Designing a helical minibinder against the flagellar protein FliS

A lone tryptophan near the C-terminus is the most distinctive residue of this site on FliS, a flagellar protein from Alphaproteobacteria. Around it lies a largely helical, hydrophobic surface bordered by charged loops. The binder has 65 residues in four helices. All the structures and changes in binding described here come from computation, with nothing measured.

Target sequence: MNKYVGKQAYRNSAVSTPRIEDAHGAITVCLDTLLHNLKILADGPDQTSELYGKITSKCLTALYILQTSLDFEKGGVISDNLFKLYEYVKYQVLATSKKEAANLDQAIEVVTEITTTWRSIS

Starting binder: NFESPEDLAEAMERGGPTEVLRAYFHGRDKPEDTIEALEELLEEIEDEDEDLAEALKIILKVMKQ

This is the structural model for those sequences.
Amino acid sequence: MNKYVGKQAYRNSAVSTPRIEDAHGAITVCLDTLLHNLKILADGPDQTSELYGKITSKCLTALYILQTSLDFEKGGVISDNLFKLYEYVKYQVLATSKKEAANLDQAIEVVTEITTTWRSIS
Amino acid sequence: NFESPEDLAEAMERGGPTEVLRAYFHGRDKPEDTIEALEELLEEIEDEDEDLAEALKIILKVMKQ
């Protein structure tokens, strides 16, 4: 029996004791983590700080989980497109950490579109 | 500009949650070394981010089915 029904865990992920009940909610948390930390990176935090390393690490961790969770055989073109979009975002995060030219605003737009679409299928 | 978000939205609307979830999860399609790497990542993040760790636990459970 498919148990993905009805329990959107996102409200719970905003509290200190989150409860994520299905795979849809798990991916939503990963997307939210990525988007949240991308926005912090775009604000230009002090790159010598320990906090900067943690923000970058959270972006890359969320991206790794999102990319490795893709099923290319069953997802086809959608999974291919998502992988490429996540690769684009990853390269912007890495370029920022290397103090190279990056477009974090566009990365945020990409992740926002993915997150909004993902949530719409609750 | 970016890849086609309309393709994602269209597939989500036509297939519903089950079909979109198949874009991410098929259980037995993941290589063992990918699952092992994610388990190691879980150990690294459990103390740093409770929400992300919980999400990863659910994802790993699906991958191992």
């Amino acid at each position: 029996m498919n148990k993905y029904v009805g329990k959107q865990a996102y409200r719970n992920s905003a509290v200190s004791t989150p409860r994520i009940e299905d795979a849809h909610g798990a991916i939503t948390v990963c997307l939210d983590t990525l988007l949240h930390n991308l926005k912090i990176l775009a604000d230009g935090p002090d790159q010598t700080s320990e906090l900067y390393g943690k923000i970058t690490s959270k972006c890359l961790t969320a991206l790794y989980i999102l990319q490795t969770s893709l099923d290319f055989e069953k997802g086809g073109v959608i999974s291919d497109n998502l992988f490429k979009l996540y690769e684009y975002v990853k390269y912007q995060v890495l370029a920022t950490s290397k103090k190279e030219a990056a477009n974090l605003d566009q990365a945020i737009e990409v992740v926002t579109e993915i997150t909004t679409t993902w949530r719409s299928i609750s | 500009n970016f890849e086609s978000p309309e393709d994602l939205a269209e597939a989500m609307e036509r297939g519903g949650p089950t079909e979109v979830l198949r874009a991410y999860f098929h259980g037995r399609d993941k290589p063992e070394d990918t699952i092992e790497a994610l388990e190691e990542l879980l150990e690294e993040i459990e103390d740093e981010d409770e929400d992300l760790a919980e999400a990863l636990k659910i994802i790993l459970k699906v991958m191992k089915q």

At the start, the binder's helix 2 lies against target W118 and I121, and binder Y24 reaches among target I27, L66, L70 and W118, hydrogen bonding to Y86. Helix 1 runs along target L85 and T117, helix 3 covers Y64 and I65, and helix 4 crosses A26, V29 and C30. Each step mutates the running best and is compared with it.

The first step is A9L+H26F, and predicted binding is stronger. In helix 1, the alanine hardly reaches target T117, whereas leucine packs against target L85, V110 and E113. Loop position 26 touches target D71 and K74 with either ring. Added hydrophobic coverage by leucine is the likelier explanation, though the two are not tested apart. Both enter the running best.

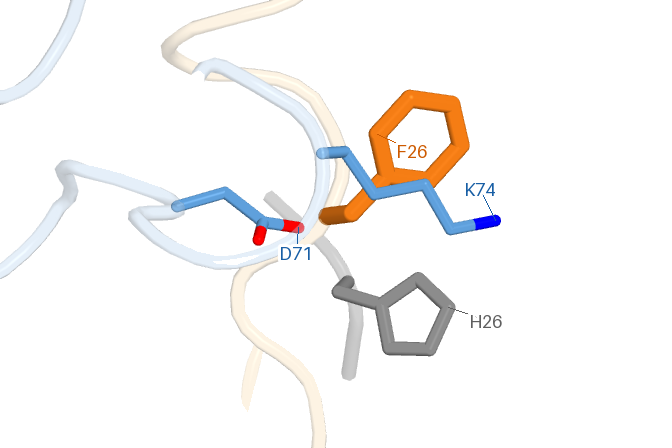
H26F beside target D71 and K74, with the old side chain gray, the new one orange and target residues blue. Dashes in these pictures mark polar contacts in a single prediction; the text counts only contacts that most of the models share.

With L52I+A55V, predicted binding is much weaker, and the pair is dropped. Both sit in helix 4. Binder L52 spans target C30, T33, T61 and I65, but isoleucine keeps only T33. Valine at 55 adds target C30 to the alanine's A26 and V29. Two side chains branched close to the backbone may fit poorly where the helices meet so closely.

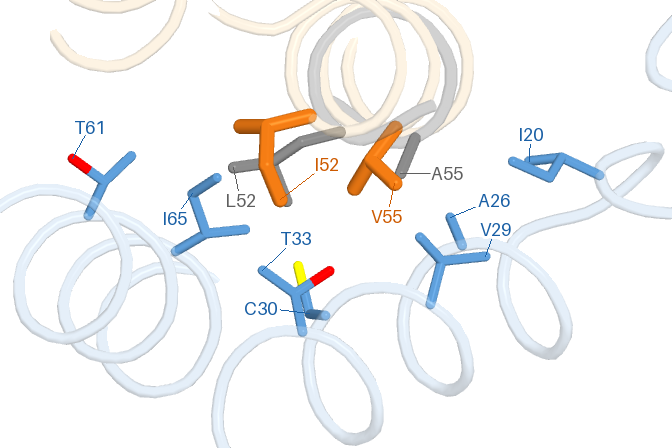
L52I and A55V among target A26, V29, C30, T33, T61 and I65.

F26Y leaves predicted binding essentially unchanged. The tyrosine stays against target K74 but loses the phenylalanine's contact with D71. Its hydroxyl finds no hydrogen bond to the target, so it seems to add little. Phenylalanine stays.

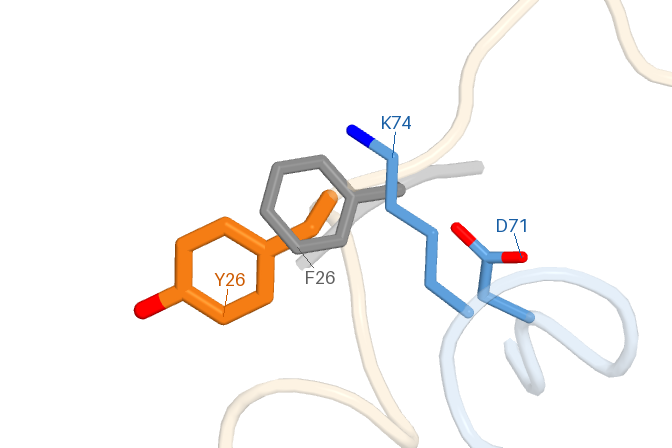
F26Y next to target D71 and K74.

Next comes A23V+D49V, for which predicted affinity is lower. At the end of helix 2, valine keeps the backbone hydrogen bond to target D71 and trades contact with S79 for I78 and L82. In the loop before helix 4, binder D49 gives up its salt bridge to target K58 for simple packing. The pose also shifts. Lost charge pairing or extra bulk at 23 could be responsible, and neither mutation is kept.

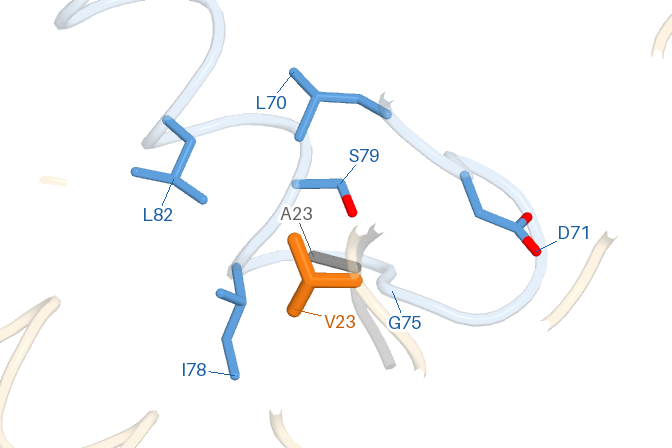
A23V near target D71, I78, S79 and L82.

For P5A+R22K, predicted binding is about the same. Binder P5 in helix 1 rests on target Y88, while alanine has no lasting contact. In helix 2, arginine lies against target K74, and lysine only grazes that loop. These contacts appear dispensable, and the running best stands.

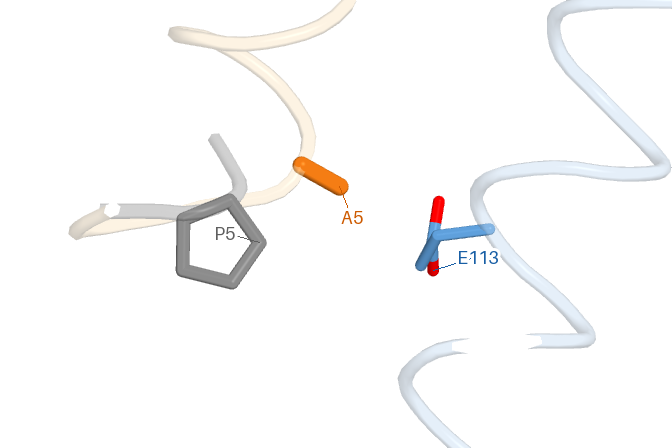
P5A with target E113, the old binder laid onto the new pose.

A37G+D51P makes no real difference to predicted affinity. Position 37 in helix 3 only brushes target Y64, before and after. At the start of helix 4, the aspartate skims target I20 and V29, and proline just V29. Both can disturb helices, but proline is often tolerated in a first turn. Neither is adopted.

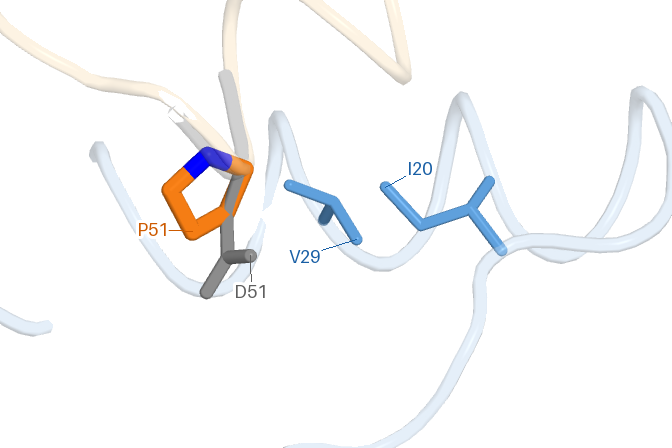
D51P near target I20 and V29.

Predicted binding also holds level with E6P+Y24F. Proline removes helix 1's hydrogen bond to target Q106. Phenylalanine at 24 loses the bond to target Y86 and contacts with L66, S69 and L70, but keeps I27 and W118 and picks up L82 and I114. This suggests that an aromatic ring can serve here without the hydroxyl. The pair is set aside.

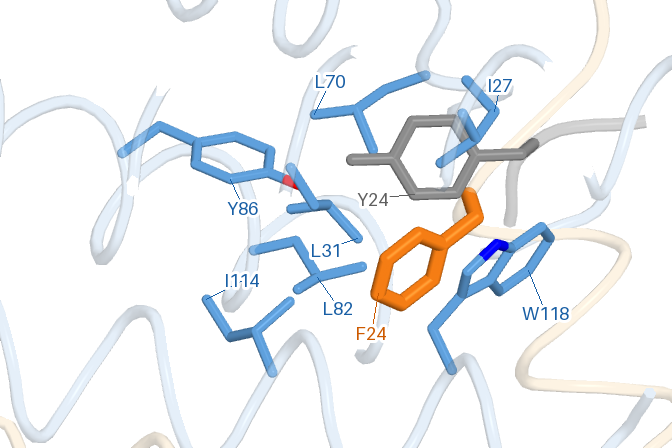
Y24F among target I27, L70, L82, Y86, I114 and W118.

After E3R, predicted binding is unchanged. The glutamate near the binder's N-terminus forms a salt bridge with target K84, and arginine has no steady partner. Since this charge reversal is tested alone, the bridge seems to contribute little, perhaps because water competes for it. E3 remains.

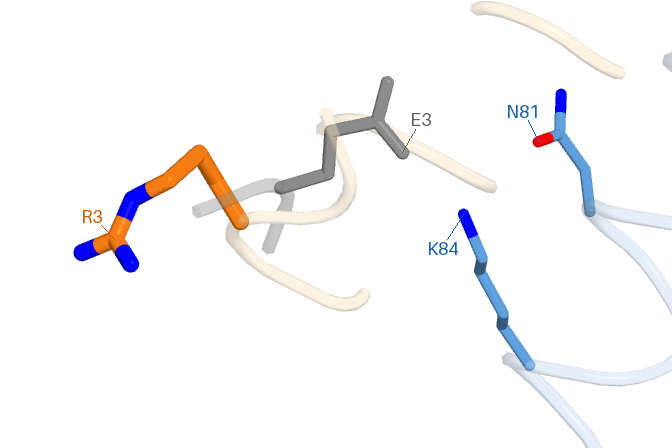
E3R beside target N81 and K84.

R22F+L56F reduces predicted binding and is discarded. Phenylalanine at 22 only grazes target D71, K74 and G75, much as the tolerated lysine does. At 56 in helix 4, the ring touches target I65 as leucine does, but binder L41 and L52 both lose that residue, while I59 gains it. The larger side chain may be displacing its neighbours, although its effect is not isolated.

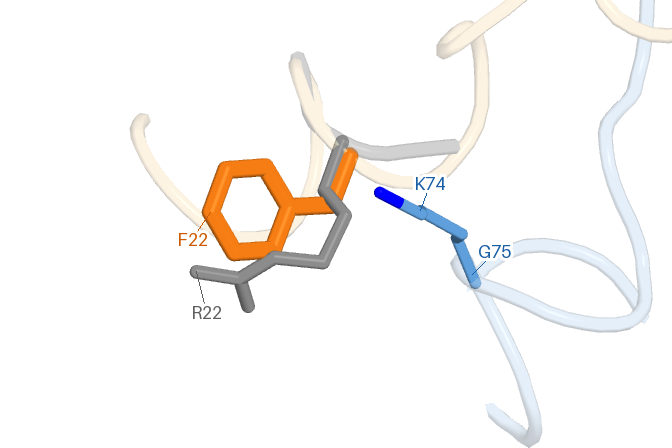
R22F beside target K74 and G75.

With L21R+A37G, predicted affinity hardly moves. Arginine in helix 2 retains the leucine's contact with target I121 but loses W118, and glycine again only brushes target Y64. New backbone hydrogen bonds from binder A23 to target S79 and binder G27 to target D71 may compensate. The running best is retained.

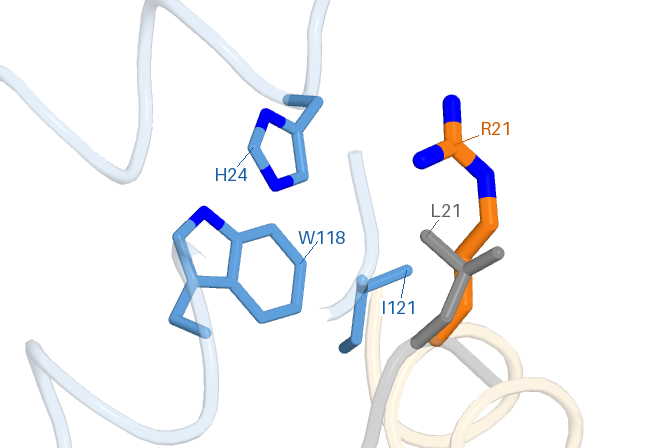
L21R near target H24, W118 and I121.

The next step, F25E+L38F, improves predicted binding. Loop position 25 leaves target A23 and H24 and forms a salt bridge with K74, while binder F26 moves from target K74 to target A23. In helix 3, leucine reaches only target Y64, whereas the broader phenylalanine covers Y64, I65 and T68. Wider packing, charge pairing and the rearranged loop could each help. Both mutations are carried forward.

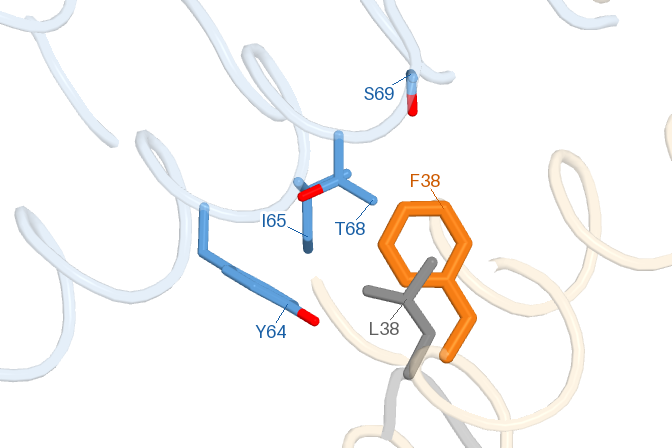
L38F against target Y64, I65, T68 and S69.

On its own, V20L gives higher predicted affinity. This helix 2 position already touches target T117 and W118, and leucine keeps both while extending to L82. The gain belongs to this one mutation, probably because the longer side chain fills hydrophobic space beside the tryptophan. It joins the running best.

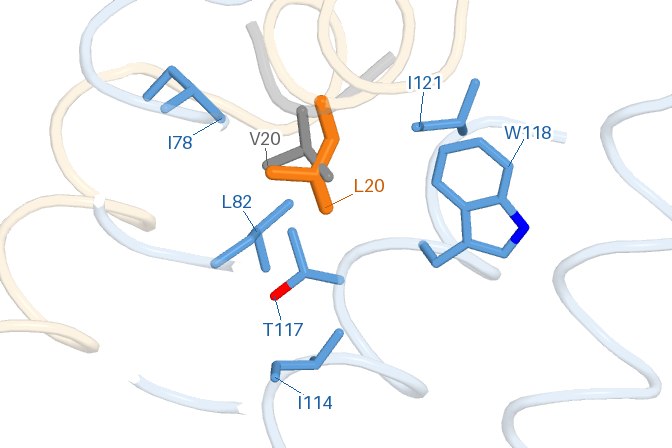
V20L among target L82, I114, T117, W118 and I121.

F2M+F38Y brings no clear change in predicted binding. Neither residue at position 2 holds a steady contact. Tyrosine at 38 still packs against target Y64 and T68, and adds hydrogen bonds to T68, S69 and the I65 backbone. Those bonds may merely repay the cost of taking the hydroxyl out of water. Neither mutation is taken up.

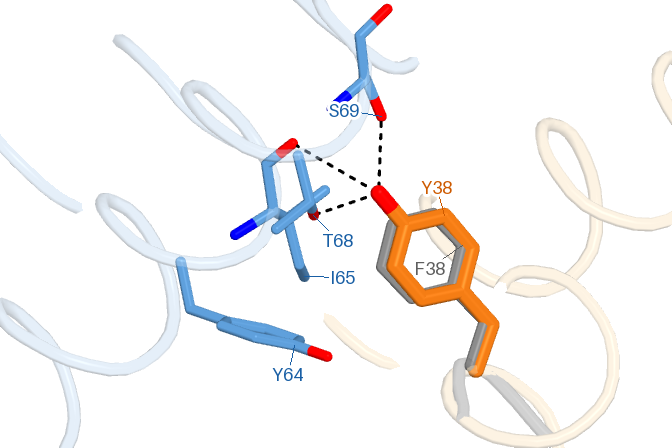
F38Y with target Y64, I65, T68 and S69, the old binder laid onto the new pose.

For E13K+D51E, predicted affinity is similar to that of the running best. Lysine in helix 1 turns a like-charge approach to target E113 into a salt bridge. Meanwhile, binder D51, by now paired with target R19, loses that bridge as a glutamate and lies against V29. The effects may cancel, or both may be small. The design stays as it is.

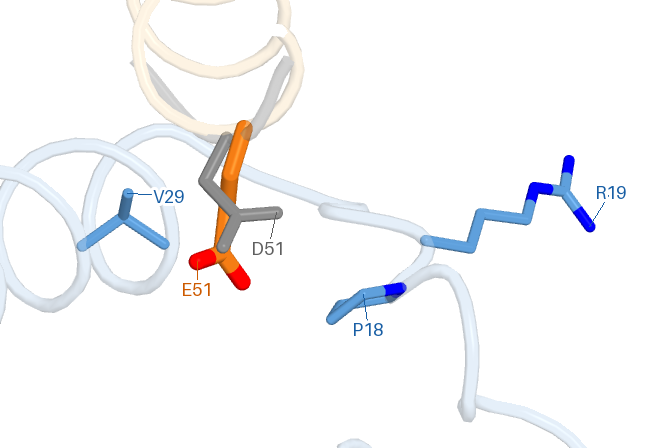
D51E near target R19 and V29.

T34S+I59H makes predicted binding far weaker and is rejected. Beforehand, binder T34 in helix 3 scarcely touches target T68, while I59 in helix 4 packs against target A26. The variant has no reliable pose, so its contacts cannot be read. A polar ring on that nonpolar patch is a plausible cause, but the serine cannot be cleared.

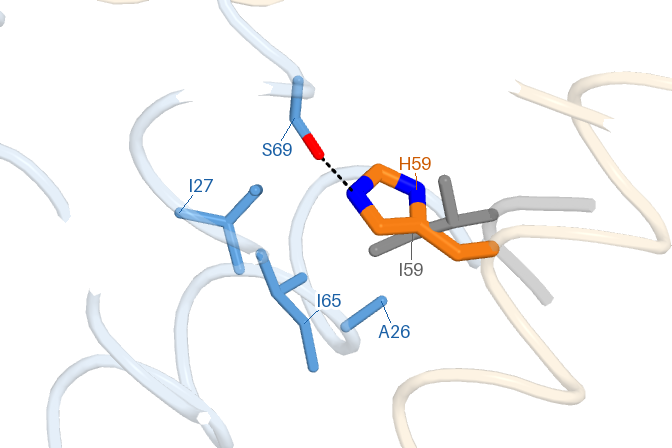
I59H near target A26, I27, I65 and S69.

With L21F+A55R, predicted affinity is much lower, and no trustworthy pose emerges. In the running best, binder L21 lies on target W118 and I121, and A55 sits against target A26 and V29. Arginine probably finds little room or charge compensation in the alanine's place. Position 21 tolerates arginine, though that does not establish that a rigid ring fits. The pair is dropped.

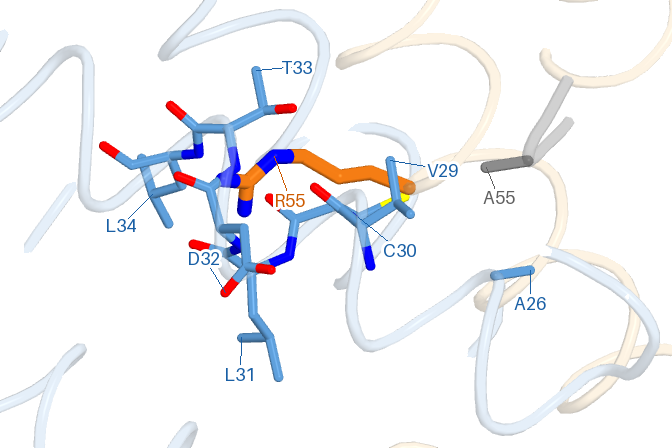
A55R near target A26, V29, C30 and T33, the variant laid onto the earlier design's pose.

E25A+F26M leaves predicted binding roughly where it is. Alanine touches target K74 just as the glutamate does, with no salt bridge evident in either. Methionine keeps the phenylalanine's contacts with target A23 and I27 but loses S69, and binder K30 loses its hydrogen bonds to the target backbone. The charge at 25 therefore looks unnecessary, pointing toward F38 or loss of the ring at 25 as the source of the earlier gain. E25 and F26 remain.

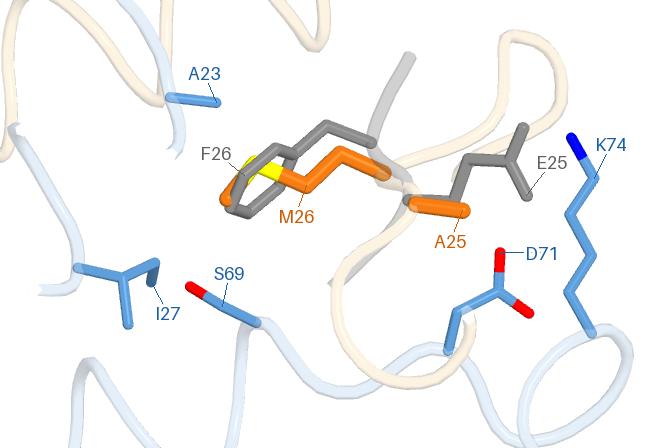
F26M and E25A with target A23, I27, S69, D71 and K74.

Predicted binding is greatly reduced by E25D+L52R, and the complex cannot be modelled with confidence. Binder E25 had rested on target K74, and L52 on target C30, T33 and T61. Position 25 has accepted very different side chains, so the likelier problem is a long, charged arginine in the leucine's tight seat. Neither mutation is kept.

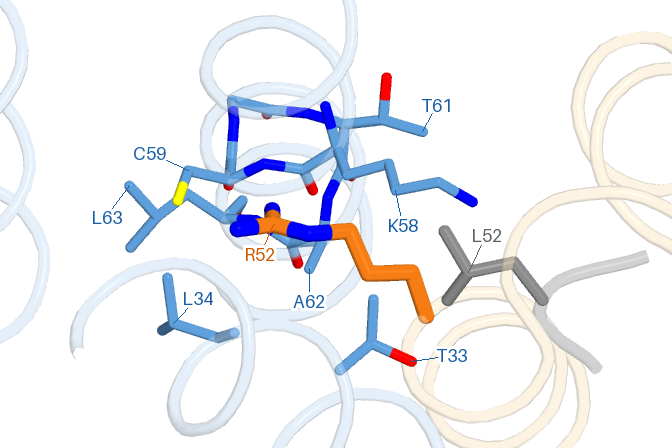
L52R near target T33, K58, T61 and A62, the variant laid onto the earlier design's pose.

The best design overall carries A9L+V20L+F25E+H26F+L38F. Its predicted binding is much stronger than the starting binder's, and its interface is modelled with confidence.

Final binder: NFESPEDLLEAMERGGPTELLRAYEFGRDKPEDTIEAFEELLEEIEDEDEDLAEALKIILKVMKQ

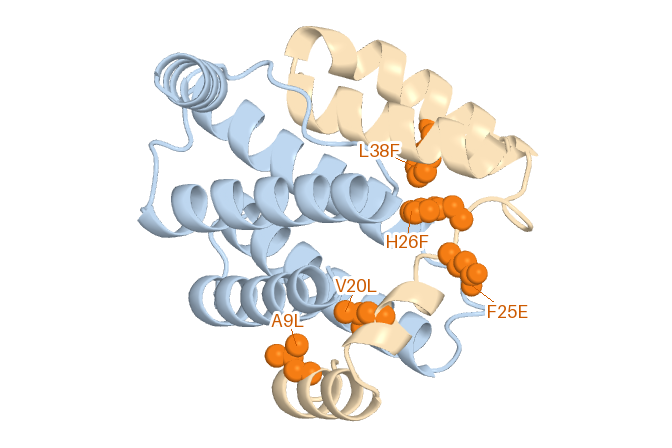
The whole final complex, with the target pale blue, the binder pale orange and side chains that differ from the start as orange spheres.

The predictions favor fuller hydrophobic coverage of this target. That means leucine at binder position 20, against target L82, T117 and W118, which is the only gain traced to a single mutation. It probably also means leucine at 9 over target L85 and V110, and phenylalanine or tyrosine at 38 across target Y64 and T68. Either of those rings suits position 24, between target I27 and W118, while 26 accepts phenylalanine or methionine.

Along helix 4, the predictions favor keeping L52, a small A55, L56 and I59 against the target surface formed by A26, V29, C30, T33, T61 and I65. Every variant touching these positions has weaker predicted binding, although each carries two mutations, so added bulk, charge or branching near the backbone is best avoided there. Keeping binder A23 small and D49 paired with target K58 is also prudent. Charge pairs with target K84, E113 and K74, and extra hydroxyl groups, show little predicted benefit.